Engineer: How does a small protein grip a surface where greasy side chains, which favor burial, sit among polar groups that need partners once water is displaced? That is the problem posed by this YqcC-like domain-containing protein from Idiomarinaceae.

The target sequence is: MLLEELETHLKAQKLWDDSMPEPSRLMSTQPFASDTLEFHQWVQFIMIPSLRQCVEQQNPLPNKIAVSPMAVEMWKGRLKEHRQVILVLKAIDELLDGHHGRH

The starting design, an 83-residue minibinder, is: PSELLRRVQEYAERFAKEADPDLSINVMVSEELVVFFIDYKGVVYIHALPREAVEEMIYGGGGDPYEALAKVLYKIYKGIAAQ

Folding the sequences together gives this model.
């Protein structure tokens, strides 16, 4: 639901790549792969599939991922351009934060 | 659960216990990725590595599998702790 909304807004803003990044770019050890990936690539190829798999397999969802503050930092100077994506990321952060103790 | 998941989960738990009392790690494996859900002081970071790269660390025969994975996890942990 929110993940589908996120994907829709990413595509509308042309922040949805056709193919997965080169495997070497996935070898980053930095949070959010910030040195090797654009932030939307991390969202598209790492965050969204990981959270979908948790739901599909009934695995515990993470209880606090704080992804919207990272989006604000990575897109500062362009916040108006990416507003809808940032708002959905904030909604996801708030939903997961309120989900604590559920696994 | 796959053999890869079992071994990576075991190694990640051992690493976290030895590295920091505020650190815990849960692992998920997909077709293309090994995903680490890293809880540090109540905030969870989602970190993924290519599945093939992790398989090389674990089954590649080039050294101690735990040491290979722990080196990578340590760098990831340092990046998180520096936040």
């Amino acid at each position: 639901m929110l993940l589908e909304e996120l994907e829709t807004h990413l595509k509308a803003q042309k922040l949805w790549d056709d193919s997965m990044p080169e495997p070497s770019r996935l070898m980053s050890t930095q949070p959010f792969a910030s040195d090797t990936l654009e932030f939307h690539q991390w969202v598209q190829f790492i965050m969204i599939p990981s959270l979908r798999q948790c739901v599909e397999q009934q695995n515990p969802l993470p209880n606090k991922i704080a992804v919207s503050p990272m989006a604000v930092e990575m897109w500062k100077g362009r916040l108006k351009e990416h507003r809808q994506v940032i708002l959905v990321l904030k909604a996801i952060d708030e939903l997961l934060d309120g989900h604590h103790g559920r696994h | 659960p796959s053999e890869l998941l079992r071994r990576v989960q075991e190694y990640a738990e051992r690493f976290a216990k030895e590295a920091d009392p505020d650190l815990s790690i849960n692992v998920m494996v997909s077709e293309e990725l090994v995903v680490f859900f890293i809880d540090y002081k109540g905030v969870v970071y989602i970190h993924a590595l290519p599945r093939e790269a992790v398989e090389e660390m674990i089954y590649g025969g080039g050294g101690d599998p735990y040491e290979a994975l722990a080196k990578v996890l340590y760098k990831i942990y340092k990046g998180i702790a520096a936040q």

Analyst: All structures and outcomes here come from structure prediction, with no binding measured. Each round makes replacements in the binder and is compared with the parent sequence, the best design so far.

Engineer: What happens with Val43Arg and Gly79Met together?

Analyst: Val43, in the third strand, grazes target Lys64, and Gly79, in the third helix, grazes target Pro31. The pair is disfavored by the calculation. Met79 packs on Pro31 while binder Gln83 loses that contact, and Arg43 only brushes target Lys64 and Ala66. Neighboring positive charges may hurt, but neither replacement is isolated.

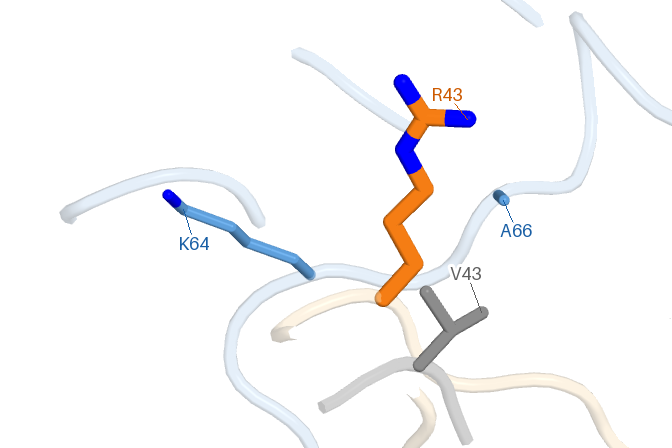
Val43Arg near target Lys64 and Ala66, with the old side chain gray, the new one orange and target residues blue. The close-ups each come from a single predicted structure, whose polar contacts are dashed; the text goes by what most predictions agree on, which may be fewer bonds.

Engineer: And Met28Ala, in the first strand?

Analyst: Met28 lies against Ser50 and Gln53 on a target helix. The calculation disfavors the replacement. Alanine only skims Gln53, probably lacking the reach to cover this surface.

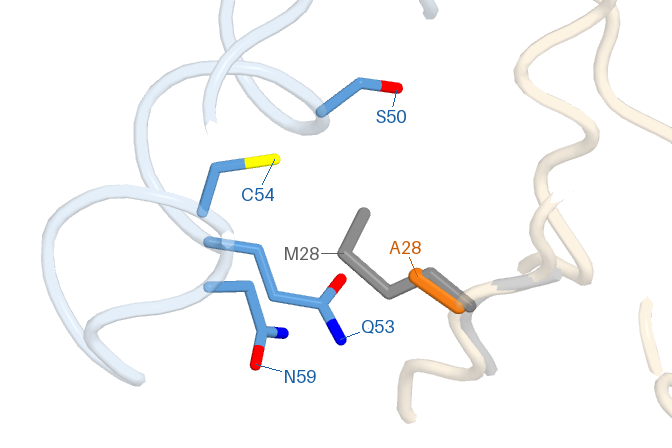
Met28Ala with target Ser50, Gln53, Cys54 and Asn59.

Engineer: What about Pro50Tyr?

Analyst: Pro50 sits in the third strand against target Pro23, Leu26 and Met27. Tyrosine is strongly disfavored in this parent sequence. No reliable binding arrangement emerges, so contacts cannot explain why.

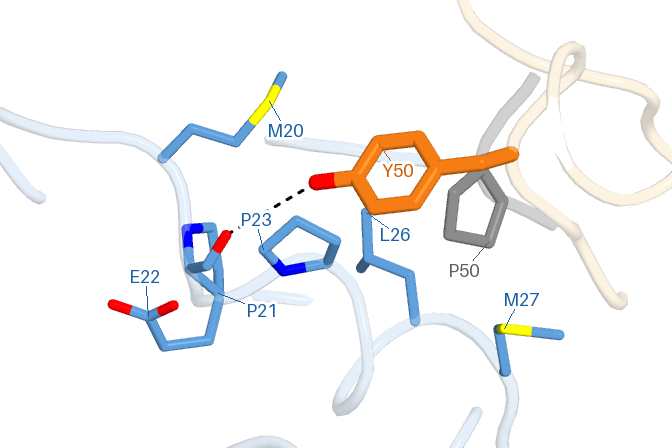
Pro50Tyr with target residues including Pro23, Leu26 and Met27.

Engineer: How do Ala53Gly and Ile80Glu fare?

Analyst: Ala53, in the second helix, rests on target Met27, and Ile80, in the third, lightly touches target Pro31. The calculation heavily disfavors the pair and cannot place the binder with confidence. Glycine might loosen its helix, or glutamate might put charge in a nonpolar spot.

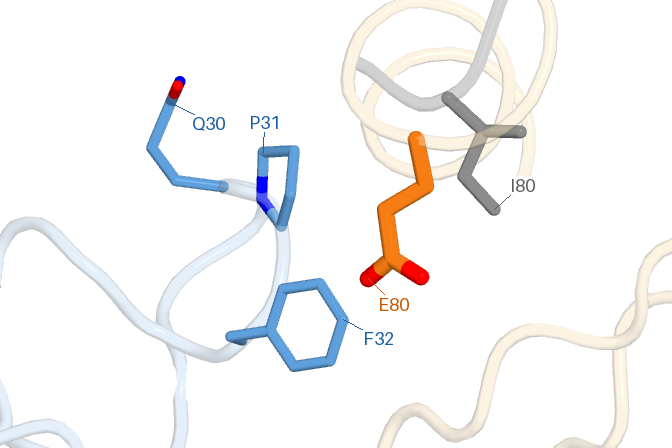
Ile80Glu with target Gln30, Pro31 and Phe32.

Engineer: Suppose the replacement is Gly79Asn.

Analyst: Glycine offers only its faint contact with target Pro31. Asparagine is favored, and joins the parent sequence. It hydrogen-bonds to target Thr29, including its backbone, and packs on target Gln30. A short amide seems well matched to this loop's polar groups.

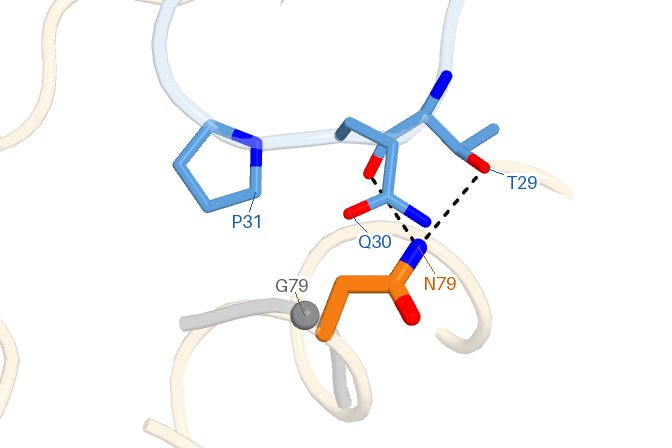
Gly79Asn with target Thr29, Gln30 and Pro31.

Engineer: And Asn79Leu?

Analyst: That changes the residue bonded to target Thr29. It is strongly disfavored, and the modelled complex becomes uncertain. Leucine is similar in size but its side chain cannot hydrogen-bond, which suggests that filling the space is insufficient.

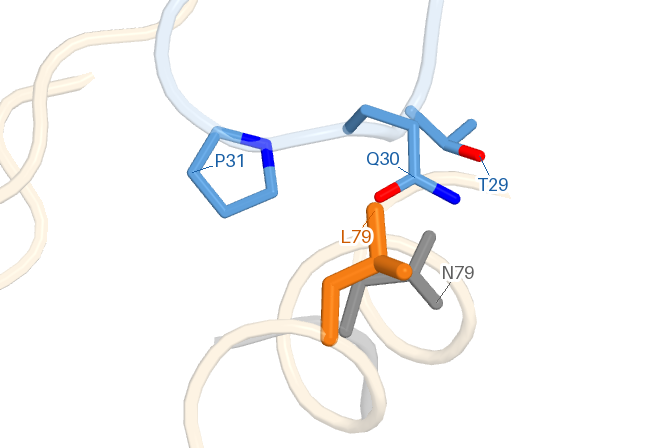
Asn79Leu, laid onto the earlier design's pose, with target Thr29, Gln30 and Pro31.

Engineer: What does Ile46Trp do?

Analyst: Binder Ile46, midway along the third strand, packs against target Ile65. The calculation disfavors tryptophan by a wide margin and finds no dependable placement. The large, rigid ring may not fit between the proteins.

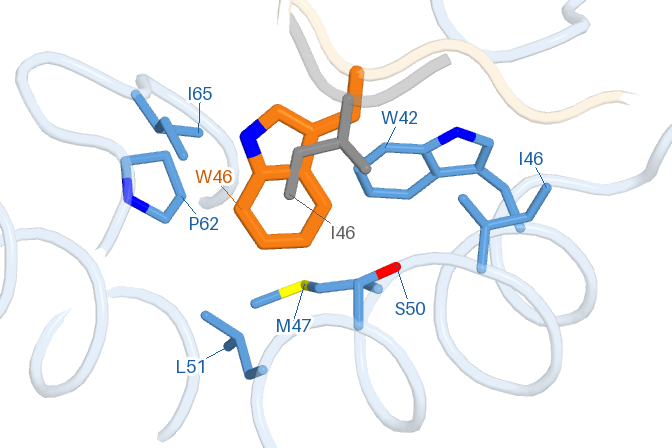
Ile46Trp with target residues including Trp42, Leu51 and Ile65.

Engineer: How about Val43Ile with Ala48Pro, on that same strand?

Analyst: Val43 skims target Lys64, and Ala48 packs on target Ile46. This pair is favored and carried forward. Ile43 brushes target Lys64, Ile65 and Ala66, while Pro48 keeps alanine's partner. Proline might stiffen the backbone usefully, but the contacts explain little and the credit cannot be divided.

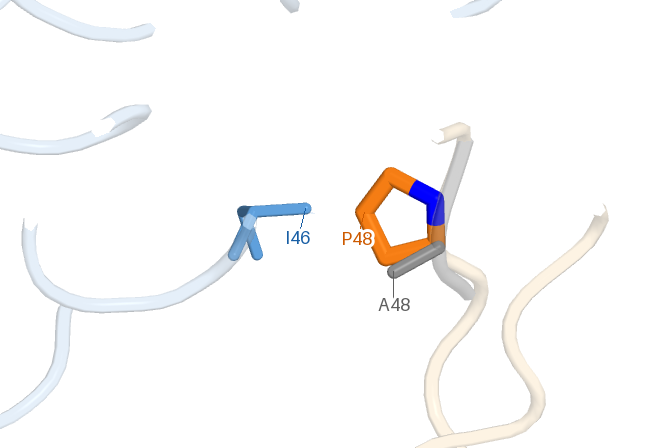
Ala48Pro with target Ile46.

Engineer: What comes of Phe15Leu and Ser30Gln?

Analyst: Phe15, in the first helix, has no lasting target contact, while Ser30, in a loop, grazes target Gln53. The calculation favors the pair, so both stay. Leu15 also lacks steady contact, but binder Gln30 hydrogen-bonds to target Ser50. Binder Ile46 leaves target Ile65 and gains a backbone hydrogen bond to target Trp42. Glutamine's reach may help, though this round cannot separate the replacements.

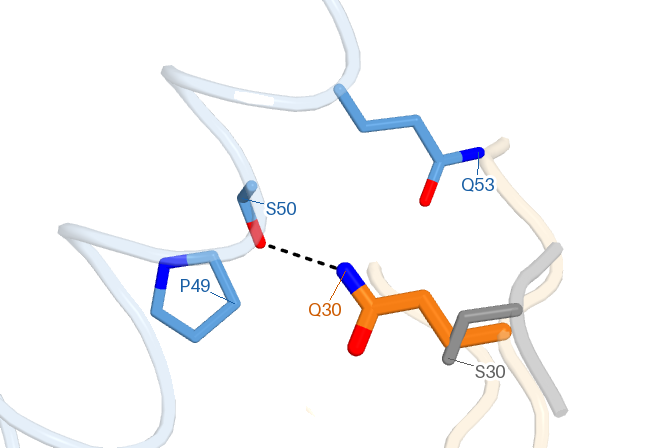
Ser30Gln with target Pro49, Ser50 and Gln53.

Engineer: And Phe37Pro with Val44Pro?

Analyst: Phe37, in the second strand, covers target Ser50, Cys54 and Pro62. Val44 packs on Pro62 and pairs backbone to backbone with target Lys64. Together the prolines are sharply disfavored. Pro37 has no steady contact, and Pro44 touches target Pro62, Lys64 and Ile65 without the backbone bond. The bond from binder Ile46 to target Trp42 also goes. Proline lacks an amide hydrogen, so either replacement could disrupt strand pairing.

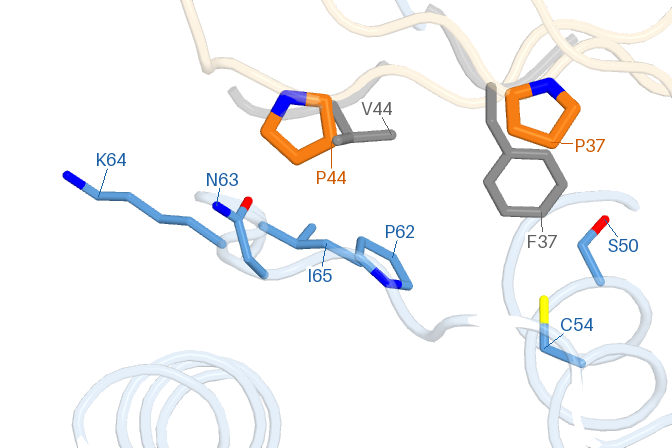
Val44Pro and Phe37Pro with target residues including Cys54, Pro62 and Lys64.

Engineer: Where does Asn79Arg lead?

Analyst: Asn79 bonds to target Thr29 and leans on target Gln30. Arginine is disfavored by the calculation. It still hydrogen-bonds to Thr29, but no longer to its backbone, and binder Gln83 loses target Pro31. Geometry appears to matter as well as polarity.

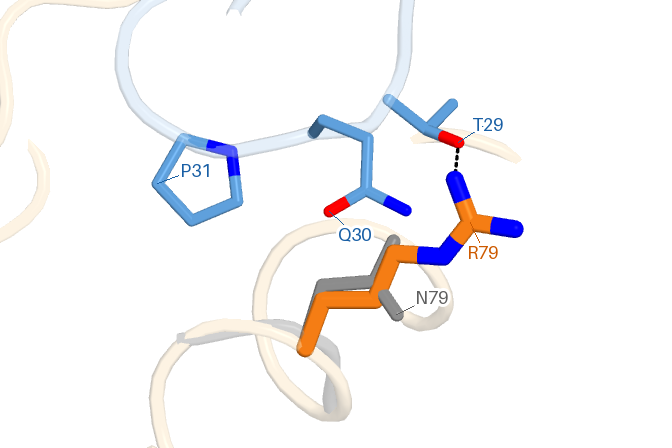
Asn79Arg with target Thr29, Gln30 and Pro31.

Engineer: What about Leu33Tyr?

Analyst: Leu33, in the second strand, touches target Met20. The calculation strongly disfavors tyrosine. It reaches target Met20, Leu26 and Ile46, yet binder Met28 loses target Ser50. The ring may gain its contacts by nudging the binder out of position.

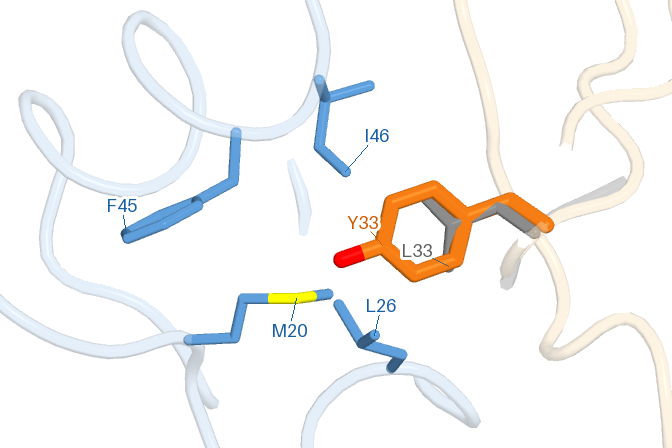
Leu33Tyr with target Met20, Leu26, Phe45 and Ile46.

Engineer: How does Pro50Tyr fare in the present parent sequence?

Analyst: Pro50 still rests on target Pro23, Leu26 and Met27. This time tyrosine is favored and kept. It retains those partners and adds a backbone-to-backbone hydrogen bond with Leu26, plausibly through the amide hydrogen that proline lacks. Binder Leu33 now packs on Leu26, and binder Leu49 on Met27. The replacements accepted since the earlier attempt evidently change what this position tolerates, though which is responsible is unknown.

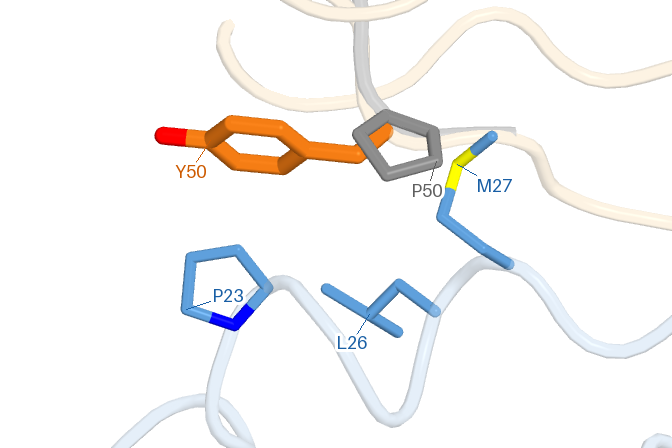
Pro50Tyr with target Pro23, Leu26 and Met27.

Engineer: And Leu33Val with Asn79Gln?

Analyst: Leu33 lies on target Leu26, and Asn79 bonds to target Thr29. Conservative as they look, the pair is heavily disfavored. Val33 touches target Leu26 and Ile46, while Gln79 bonds to target Gln30 instead of Thr29. Binder Val29 and Gln30 also lose their bonds to target Gln53 and Ser50. Either length change could be shifting the interface.

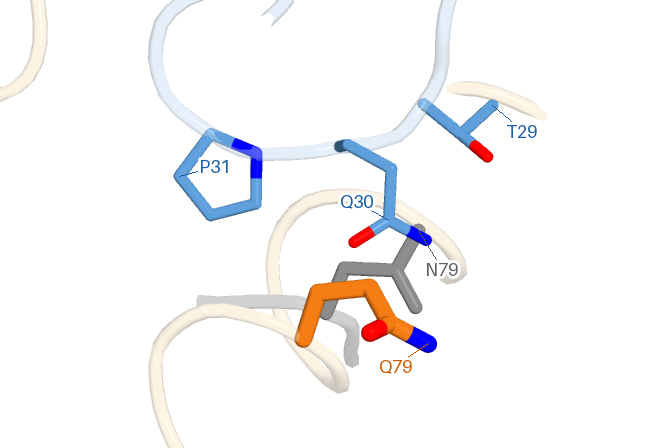
Asn79Gln with target Thr29, Gln30 and Pro31.

Engineer: What follows from Pro21Glu and Pro48Ala?

Analyst: Pro21, in a loop, makes no steady target contact, and Pro48 packs on target Ile46. The calculation disfavors the combination. Glu21 finds no partner and Ala48 keeps the existing one, but binder Met28 loses target Ser50 and binder Tyr50 loses target Met27. Removing either proline might relax a useful backbone shape.

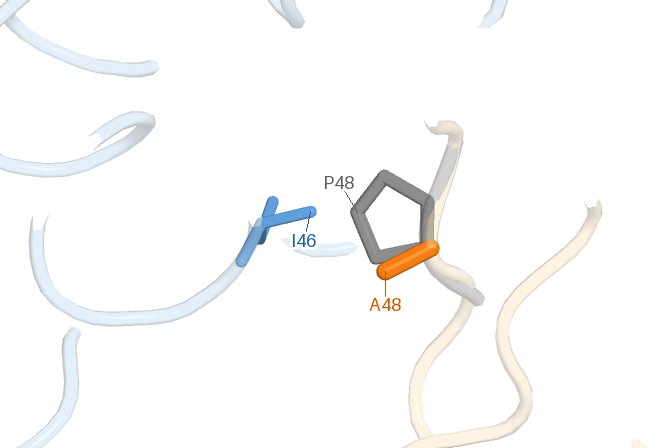
Pro48Ala with target Ile46.

Engineer: And Gln30Ser alone?

Analyst: Binder Gln30 hydrogen-bonds to target Ser50. Returning to serine is strongly disfavored. It packs on target Gln53 instead, the backbone bond of binder Val29 moves from target Gln53 to Gln57, and binder Glu32 and Leu33 lose their packing. This isolates glutamine's value, which probably lies in reaching Ser50 and holding the loop in register.

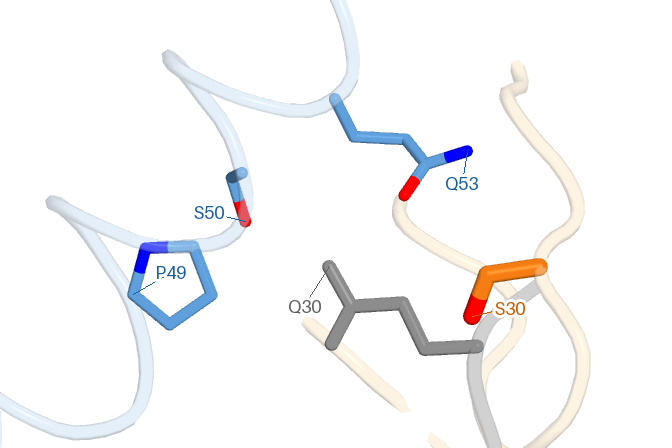
Gln30Ser with target Pro49, Ser50 and Gln53.

Engineer: What does Pro48Phe give?

Analyst: Pro48 sits against target Ile46. Phenylalanine is disfavored by a large margin, with no trustworthy complex predicted. Since both alanine and proline can sit here, excess bulk is a reasonable suspicion.

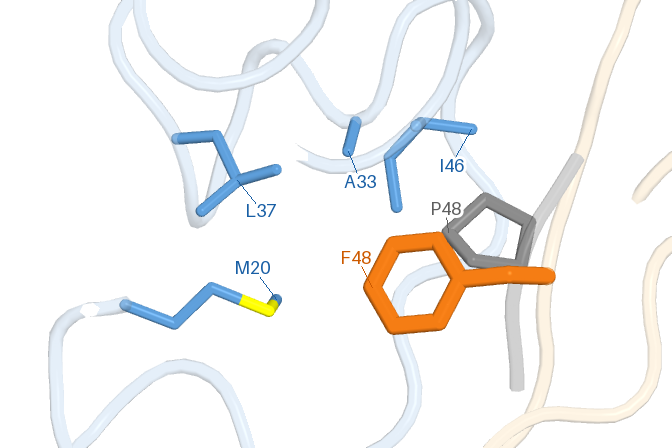
Pro48Phe with target Met20, Ala33, Leu37 and Ile46.

Engineer: How about Ile46Val with Pro48Ala?

Analyst: Binder Ile46 packs on target Leu51 and bonds through its backbone to target Trp42, while Pro48 touches target Ile46. The calculation strongly disfavors this pair. Valine keeps the bond but loses Leu51, Ala48 keeps its partner, and binder Tyr50 again loses target Met27. Valine may underfill the space, although alanine could contribute too.

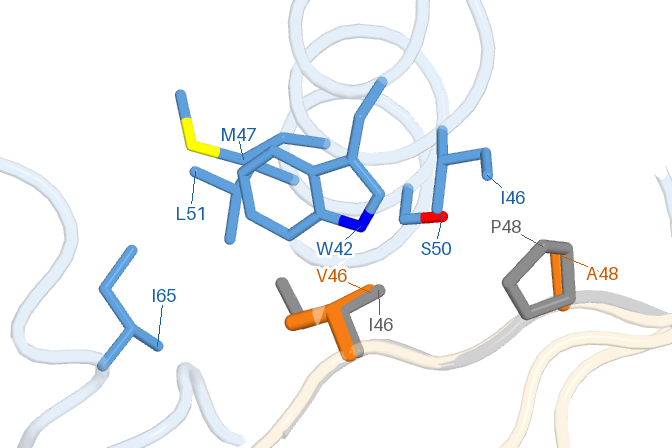
Ile46Val and Pro48Ala with target residues including Trp42, Ile46 and Leu51.

Engineer: And Tyr45Leu with Tyr50Lys?

Analyst: Tyr45, in the third strand, covers target Pro31 and Phe32. Tyr50 covers target Pro23, Leu26 and Met27, with its backbone bond to Leu26. These replacements are heavily disfavored. Leu45 keeps its partners, but Lys50 loses Leu26 entirely, and binder Asn79 stops packing on target Gln30. Lysine has an amide hydrogen too, so the ring may help position that bond, though neither replacement is isolated.

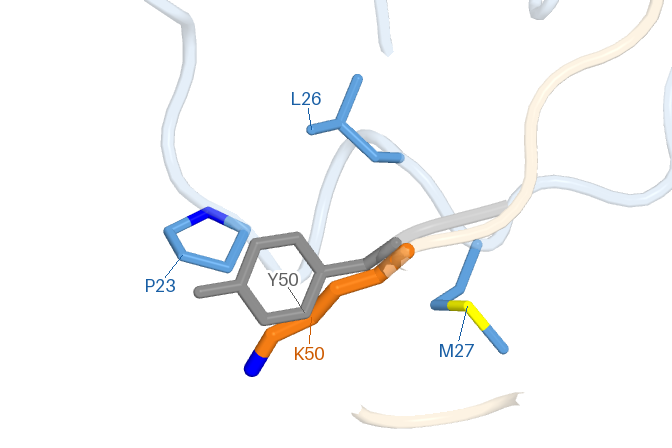
Tyr50Lys with target Pro23, Leu26 and Met27.

Engineer: Which design comes out best overall?

Analyst: The one carrying Phe15Leu, Ser30Gln, Val43Ile, Ala48Pro, Pro50Tyr and Gly79Asn. The calculation strongly favors it over the start and predicts its interface with confidence.

Its sequence is: PSELLRRVQEYAERLAKEADPDLSINVMVQEELVVFFIDYKGIVYIHPLYREAVEEMIYGGGGDPYEALAKVLYKIYKNIAAQ

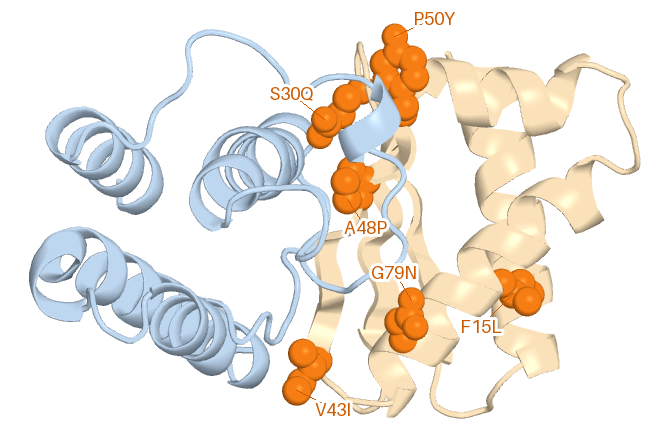
The whole final complex, with the target pale blue, the binder pale orange and side chains that differ from the start as orange spheres.

Engineer: So what does this target want from a binder?

Analyst: The predictions favor a strand running across it, with backbone bonds from binder Val44, Ile46 and Tyr50 to target Lys64, Trp42 and Leu26. They favor closely fitted nonpolar side chains: binder Met28 and Phe37 over target Ser50 and Cys54, Leu33 on target Leu26, Ile46 on target Leu51, and a compact residue at 48. Tyrosine suits binder position 50, but only with the other accepted replacements behind it. Polar sites call for amides of matching length, binder Asn79 for target Thr29 and binder Gln30 for target Ser50.

The predictions disfavor large rings at binder positions 33, 46 and 48, shortening at 28 or 30, leucine or arginine at 79, and prolines placed together at 37 and 44.